# Nanobody variants against integration host factor subunit beta

The target is integration host factor subunit beta from an unclassified Candidatus Accumulibacter.

Target sequence: MTMTMKTNDLIDLTTRITGIPEVFVRDAIETALLVIIDALAEDETVKLRGLGKFSVRRRLPMLGVIPGGELECSIKGPRVPHFSGAEKLQAELNLRRGG

Starting nanobody, numbered sequentially along the chain: QVQLVESGGGLVQPGGSLRLSCAASGSIGRVLRSGWYRQAPGKQRELVAHIRPDGRTNYADSVKGRFTISRDNAKNTVYLQMNSLKPEDTAVYYCNEKRLRRIGGPKGPLTAEDSWGQGTQVTVSS

Co-folded model of the target and the binder:
């Protein structure tokens, strides 16, 4: 049993809640997602009030590529996305499941 | 698509100034980000500066205080004012824009596309 909200589901739900025509909601949401992606690609942090912080980190470099005296030639690990939830989100997750 | 044409490069003495221009033409898209990158011989292409539609800017540490990026939305042109030029600024400078395009009408997919200029040479030497 998998309950997954996909992008189109988010757009449809937002359209129903706001009453804004779907074409404008779709444009706004898809644009926001692309803005977030571009910001992360440029090593900017994206903080979304109430939700959390998106950032980019590097995994550790390979240690076997550092022979004596060649630290400057190390192979960098890949850049990966990271998410850190806001305090409000943490509280929301646990309050509703208390019962 | 979008075609980007750089101009304003050339040979200049240390301490001099240049102003690079990058004019966009072709199919209209919404600008997500405009920027300048540079590549010196034997080195990787590096960010120099970028500007977003709300006017927010970001600069490489090596150029802060000396270079200024700006955009004229009416002319679809981005500028890089380079002051106090140093020999280490010698490179090919590339204009880059990321633009949003909706493909196939109002319900088609929204894509983000990078466009790159052909580059303009900046040489700083006595």
């Amino acid at each position: 049993m998998t309950m997954t909200m996909k992008t189109n589901d988010l757009i449809d739900l937002t359209t129903r809640i706001t009453g804004i025509p779907e074409v404008f909601v779709r444009d706004a949401i898809e644009t926001a997602l692309l803005v977030i992606i571009d910001a992360l690609a440029e090593d900017e942090t994206v903080k979304l009030r109430g939700l959390g912080k998106f950032s980019v980190r590097r995994r550790l470099p390979m240690l076997g590529v550092i022979p004596g005296g060649e630290l400057e030639c190390s192979i960098k690990g890949p850049r990966v996305p990271h998410f850190s939830g806001a305090e409000k989100l943490q509280a929301e997750l646990n309050l509703r499941r208390g019962g | 698509q979008v075609q980007l044409v750089e101009s304003g490069g050339g040979l200049v003495q240390p301490g001099g100034s240049l102003r690079l221009s990058c004019a966009a033409s072709g199919s209209i898209g919404r600008v997500l980000r405009s920027g300048w990158y540079r590549q010196a011989p034997g080195k990787q292409r590096e960010l120099v500066a970028h500007i977003r539609p709300d006017g927010r800017t970001n600069y490489a540490d090596s150029v802060k205080g000396r270079f200024t990026i700006s955009r004229d939305n009416a002319k679809n042109t981005v500028y890089l004012q380079m002051n106090s030029l140093k020999p280490e600024d010698t490179a090919v400078y590339y204009c880059n824009e990321k633009r949003l395009r909706r493909i196939g009408g109002p319900k088609g997919p929204l894509t983000a596309e990078d466009s790159w200029g052909q580059g303009t040479q900046v040489t700083v030497s006595s």

Every structure and every effect on binding described here is predicted by computation, not measured.

## R33G

We begin with R33G in the binder's CDR1, and the calculation strongly disfavors it. In the starting design, R33 lies against the target's D38 and E42 and forms salt bridges with them. Glycine offers neither charge nor side chain, and the variant cannot be placed reliably on the target. This suggests that the arginine helps anchor the complex.

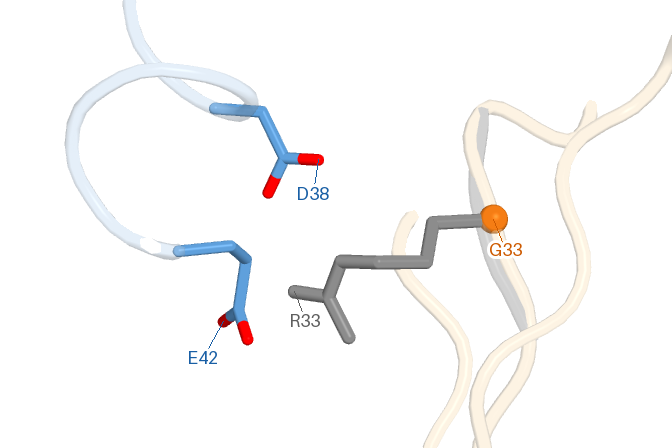
R33G near target D38 and E42, overlaid on the earlier pose, with the old side chain gray, the new residue orange and target residues blue. Only one of the repeated predictions is pictured each time, with dashes for its possible hydrogen bonds; a bond that most other predictions lack is treated as absent in the text.

## P106T/L110W

Next come P106T/L110W in CDR3, a large predicted loss. The binder's P106 has no consistent contact with the target, whereas its L110 rests on the target's helical E30, T31 and L34. After the swaps, no dependable binding arrangement emerges. Tryptophan may be too bulky, or the loop may miss proline's rigidity; this variant cannot separate the two.

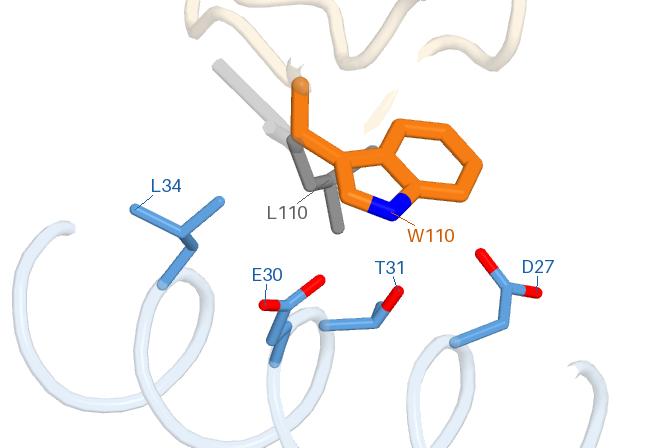
L110W overlaid on the earlier pose, beside target D27, E30, T31 and L34.

## R33Y

R33Y, back in CDR1, is predicted to bind far worse. Tyrosine is large and can hydrogen-bond, but it cannot replace arginine's salt bridges to the target's D38 and E42, and the docking again becomes uncertain. Apparently, bulk alone does not satisfy this acidic patch.

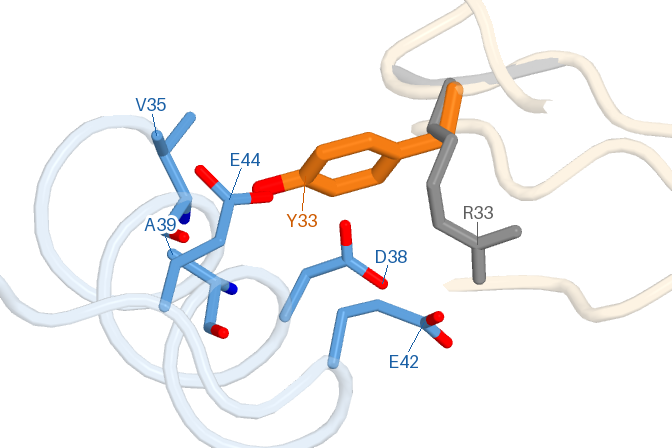
R33Y overlaid on the earlier pose, among target V35, D38, A39, E42 and E44.

## L100S

The CDR3 swap L100S outperforms the starting design in silico. Leucine sits against the target's T31 and L34, while serine only grazes L34. The binder's L32 also eases away from target V35 and D38, and its R30 gains a hydrogen bond to target T31.

So we give up packing and still come out ahead. Perhaps the smaller side chain lets the loops settle into a better polar fit. We carry L100S forward as the running best.

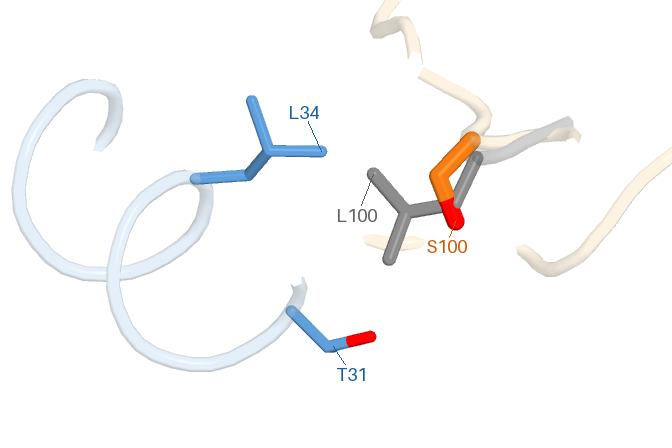
L100S beside target T31 and L34.

## L32I/R102T

With L32I/R102T, the score is essentially level with the running best. In CDR1, leucine 32 only brushes the target's L34 and V35, whereas isoleucine nestles against L34, V35 and D38. In CDR3, threonine gives up the salt bridges that R102 makes to target D27 and E30. Better packing may offset lost charge pairing, or neither may matter much. We keep neither swap.

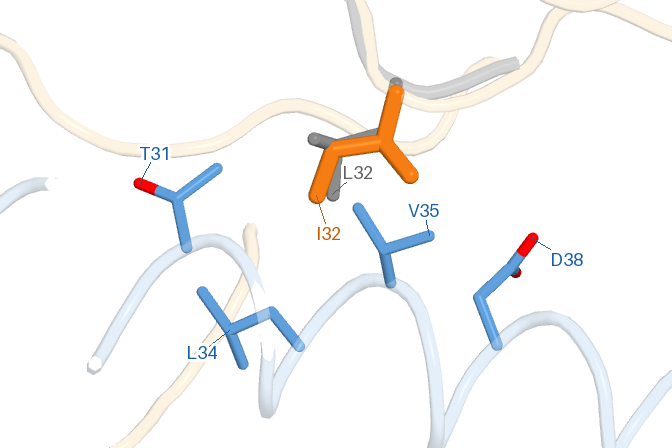
L32I with target T31, L34, V35 and D38.

## L110K

The calculation heavily disfavors L110K in CDR3. You might expect lysine to suit the target's nearby E30, yet the variant finds no well-defined position on the target. Leucine also covers the target's T31 and L34, and a charged tip is probably a poor substitute on that less polar surface.

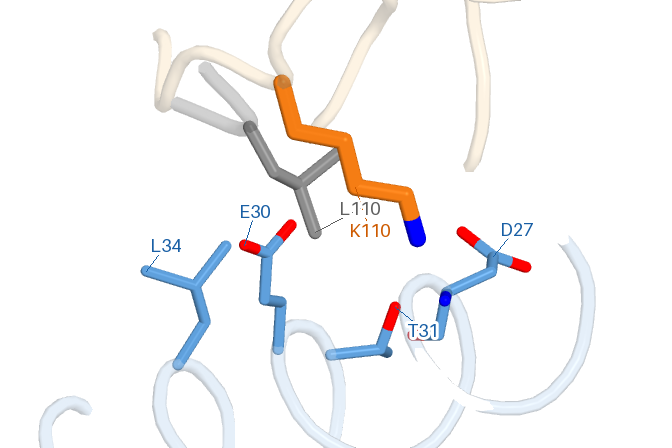
L110K overlaid on the earlier pose, near target D27, E30, T31 and L34.

## L110N

L110N is far inferior by the score. Asparagine is close to leucine in size, but it is polar and keeps no lasting contact with the target. The effects reach across the interface: the binder's R33 loses its packing and salt bridge with target E42, and framework Y37 loses its hydrogen bond to that glutamate. We can infer that a hydrophobic contact at 110 helps hold distant contacts in place.

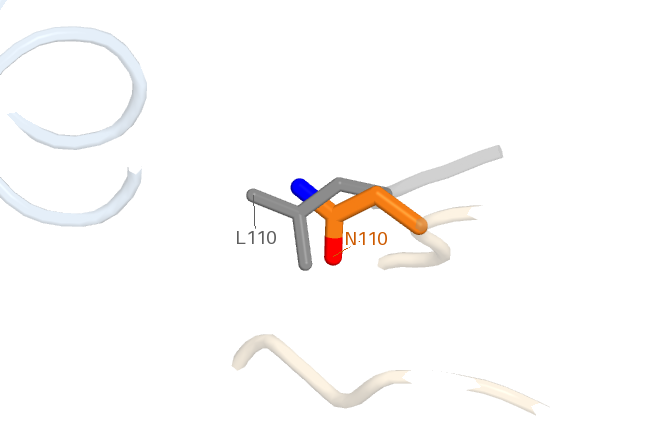
L110N with the old binder overlaid on the new pose, and no target residue near enough to draw.

## H50N

Now to CDR2, where H50N brings a predicted gain. Histidine barely reaches the target's E42, while asparagine forms a hydrogen bond with it. The compact amide seems well placed to donate to the carboxylate, which the binder's R33 and Y37 already engage. The running best becomes L100S/H50N.

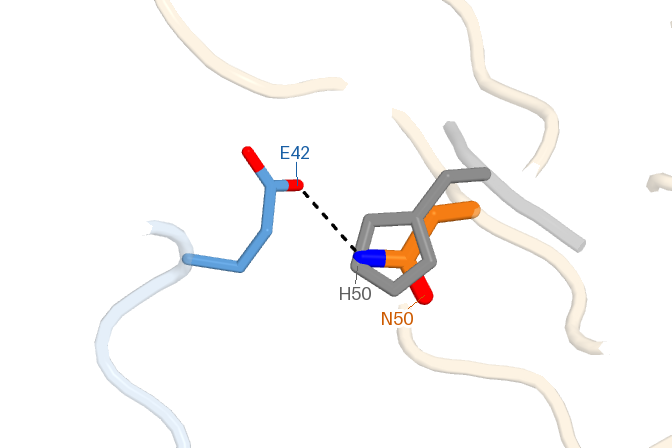
H50N beside target E42.

## A112R

A112R in CDR3 underperforms the running best in silico. Alanine tucks against the target's L34; arginine instead lies along target D38 and forms a salt bridge with it. The binder's K98 also gains a salt bridge to target E42.

But the binder's R33 and N50 lose their salt bridge and hydrogen bond to E42, and its R52 loses its salt bridge to D38. The added arginine appears to disrupt a network that is already well supplied with positive charge.

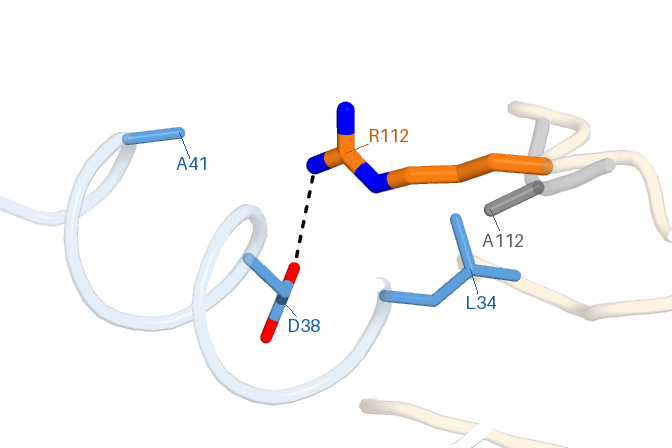
A112R with target L34, D38 and A41.

## R102I/A112G

The CDR3 pair R102I/A112G is predicted to bind worse. Isoleucine 102 drops the salt bridges to target D27 and E30 and makes no stable contact of its own, while glycine 112 keeps just a trace of alanine's contact with target L34. The binder's I103 moves against target D27, but its R33 loses the salt bridge to target E42. Each swap removes an interaction, so we cannot assign the loss to either alone.

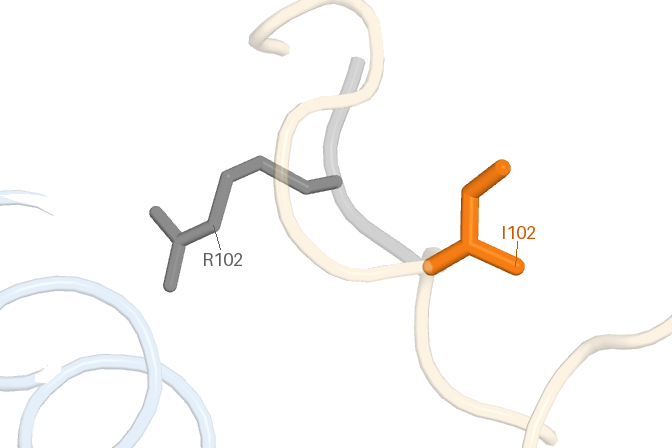
R102I with the old binder overlaid on the new pose, and no target residue within drawing range.

## R102A/A112F

For R102A/A112F, the predicted loss is large. Alanine 102 cannot pair with target D27 or E30. Phenylalanine 112 spreads over target L34, I37 and D38, a broader contact than alanine's, yet the binder's L110 leaves target T31 and its R33 loses the salt bridge to target E42. The binder's K107 also comes close to target R26, positive against positive. The ring may gain its contacts by displacing others, though the swap at 102 could contribute too.

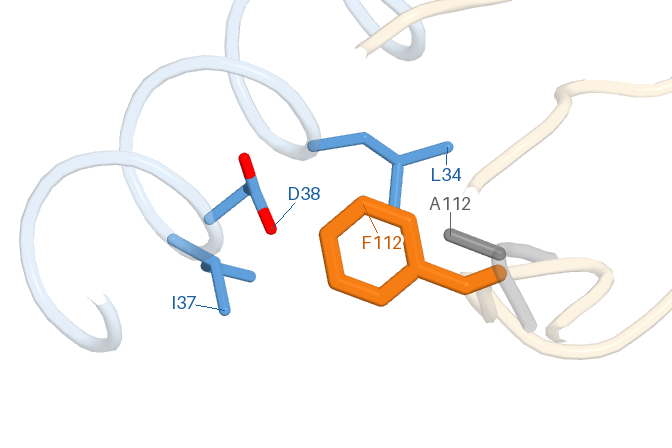
A112F with target L34, I37 and D38.

## R102I/A112Y

R102I/A112Y is strongly disfavored by the calculation. Isoleucine 102 only skims target D27, without arginine's salt bridges, and tyrosine 112 meets target L34 as alanine does. Once more, binder L110 slips off target T31 and binder R33 loses its salt bridge to target E42.

Here we have a useful comparison: alongside the same R102I, glycine at 112 gives a milder predicted loss. That points to a cost for the aromatic ring itself.

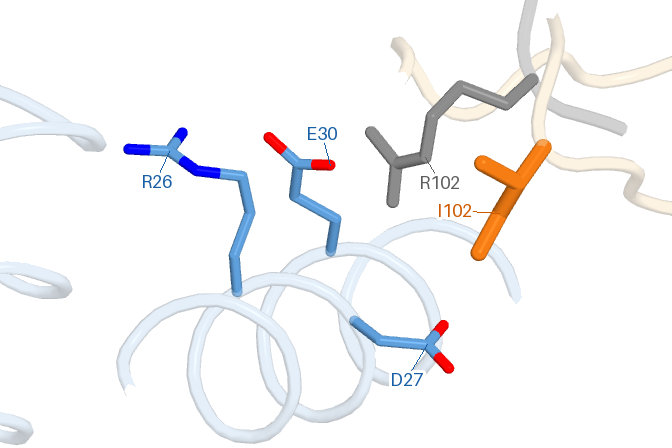
R102I near target R26, D27 and E30.

## R33K

R33K in CDR1 underperforms by a wide margin in silico. Lysine keeps the salt bridges to target D38 and E42, but lacks arginine's close packing against them. The binder shifts on the target, its Y37 loses the hydrogen bond to E42, and its R52 loses the salt bridge to D38. Taken with glycine and tyrosine, this suggests that position 33 needs arginine's flat guanidinium group and reach as well as its charge.

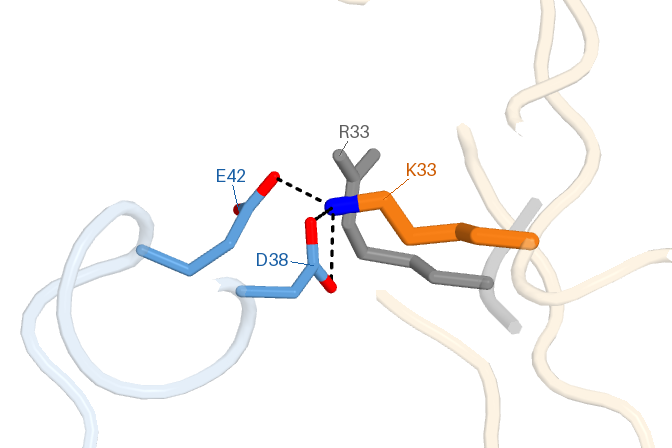
R33K beside target D38 and E42.

## T111M

T111M in CDR3 makes no appreciable predicted difference. Threonine has only a glancing contact with the target's L34, and methionine has no persistent one. Although it sits between residues that do engage the target, this side chain seems to contribute little. Threonine stays.

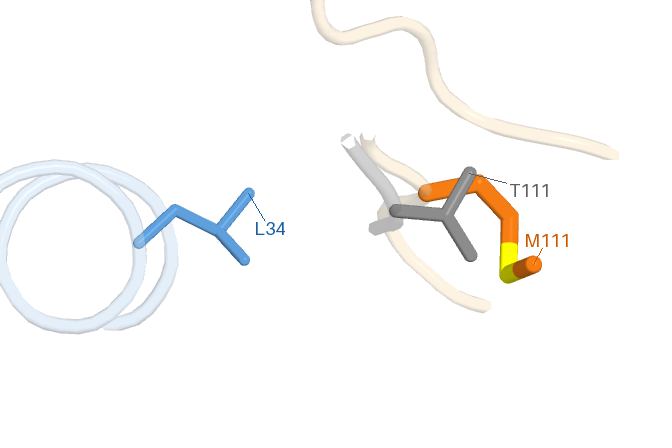
T111M near target L34.

## L110F

By the score, L110F is inferior to the running best. Phenylalanine covers the same target residues as leucine, E30, T31 and L34, but binder R33 loses its salt bridge to target E42 and binder R102 loses its bridge to target D27. The predicted penalty is smaller than with lysine or asparagine. Hydrophobic character therefore seems to matter at 110, and so does shape, with the rigid ring perhaps nudging the binder out of alignment.

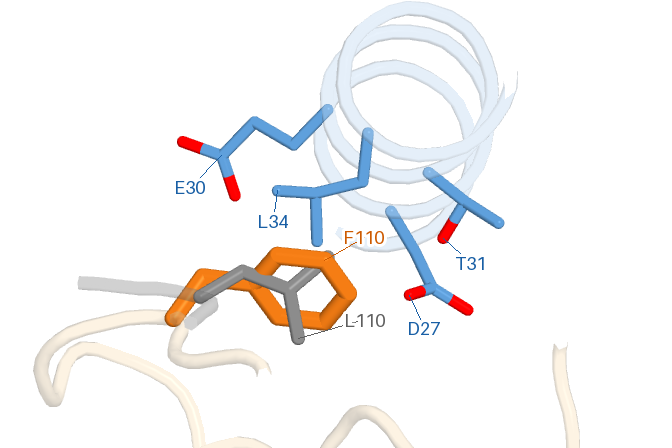
L110F with target D27, E30, T31 and L34.

## R33Y/N50K

Together, R33Y/N50K are predicted to bind much worse. In CDR1, tyrosine 33 retains packing against target D38 but no salt bridge. In CDR2, lysine 50 pairs with D38 and gives up asparagine's hydrogen bond to target E42. The binder's R102 gains contact with target R26, while its R30 and Y37 lose their hydrogen bonds to target T31 and E42. A positive charge supplied from position 50 apparently cannot stand in for R33.

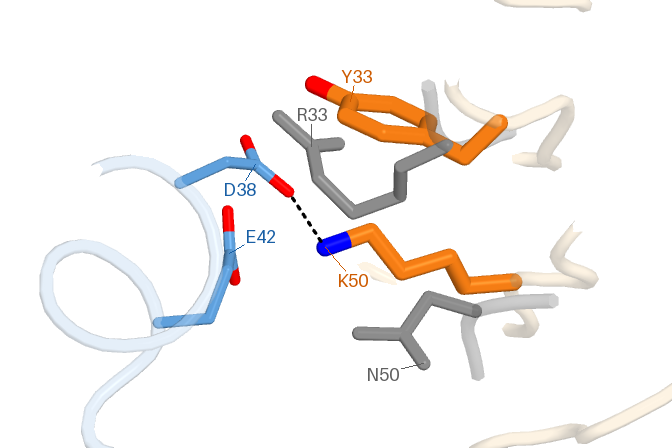
R33Y/N50K with target D38 and E42.

## D54N/D114G

The calculation favors D54N/D114G, in CDR2 and CDR3 respectively. Neither position makes a sustained contact with the target, before or after, so direct contacts do not explain the gain. Both swaps remove negative charge from a binder facing an acidic surface, which may ease long-range repulsion; a change in loop shape is also possible. We cannot divide the credit, and both join L100S/H50N in the running best.

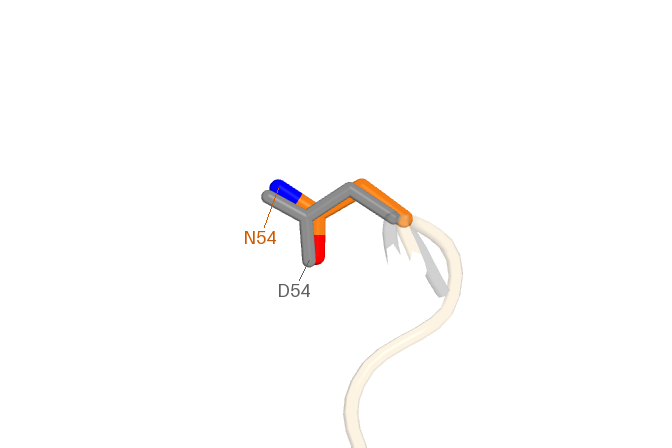
D54N, with no target residue close enough to be shown.

## K107R

With K107R in CDR3, predicted binding is about unchanged. Lysine lightly brushes the target's E22 and R26, and arginine brushes only R26. The charge is the same and the contact remains marginal, which fits a position at the edge of the interface. We keep lysine.

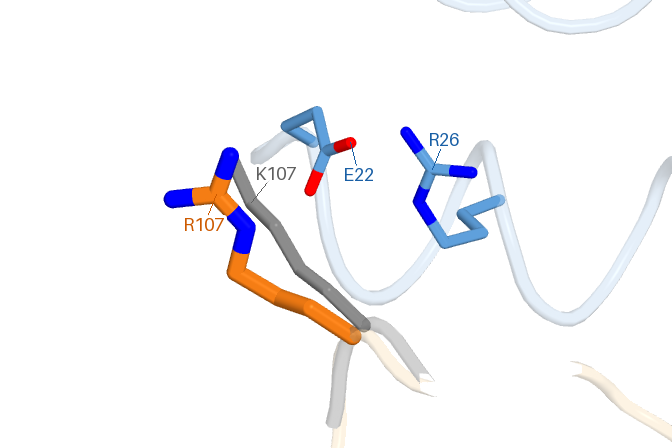
K107R near target E22 and R26.

## N50M

N50M in CDR2 comes out as a predicted loss. Methionine leans against the target's E42 but cannot donate the hydrogen bond that asparagine does. The binder's N58 also loses a hydrogen bond to target E44, and its K98 loses packing against target D38. As with histidine, being near E42 seems to be worth less than bonding to it, so asparagine stays.

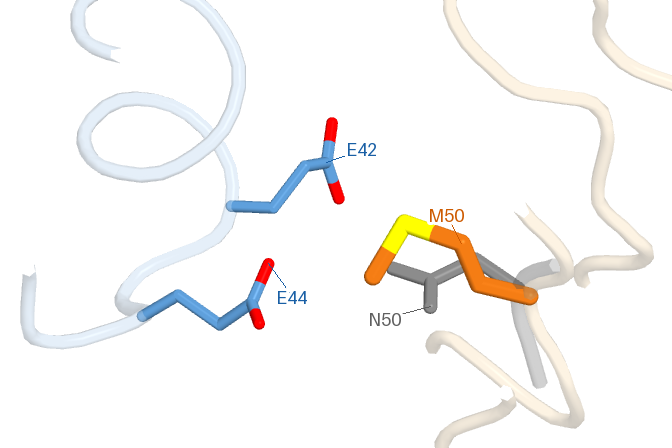
N50M with target E42 and E44.

## The final design

The best design overall carries H50N/D54N/L100S/D114G. It is predicted to bind far better than the starting nanobody, and its interface is modelled with confidence.

Final sequence: QVQLVESGGGLVQPGGSLRLSCAASGSIGRVLRSGWYRQAPGKQRELVANIRPNGRTNYADSVKGRFTISRDNAKNTVYLQMNSLKPEDTAVYYCNEKRSRRIGGPKGPLTAEGSWGQGTQVTVSS

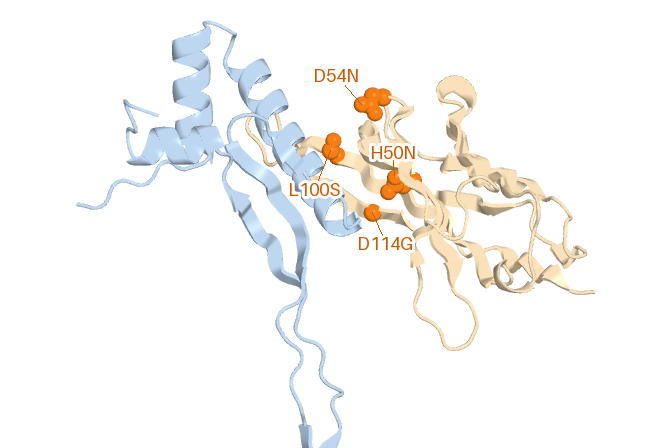
The whole final complex, with the target pale blue, the binder pale orange and the side chains that differ from the start as orange spheres.

## What this target wants from a binder

The predictions favor a binder that meets the target's acidic D38, E42 and E44 with well-placed positive charges and hydrogen-bond donors. At the center is the binder's R33, paired with D38 and E42, and no tested replacement matches it. Around it, binder Y37 and N50 hydrogen-bond to E42, K98 pairs with D38, R52 bridges D38 and E44, and R56 and N58 engage E44.

Farther along the target helix, the calculation favors leucine at binder position 110, covering target E30, T31 and L34, with a small alanine at 112 against L34 and serine rather than leucine at 100. Binder R30 engages target D27 and T31, and binder R102 pairs with target D27 and E30, although no variant tests either arginine alone. Removing the binder's aspartates at 54 and 114 together is also favored.

The predictions argue against polar, charged or aromatic side chains at 110, bulky ones at 112, and methionine at 50. Be wary, too, of a new contact that costs existing ones: many of the disfavored variants lose the salt bridge from binder R33 to target E42, even when the swap is in another loop.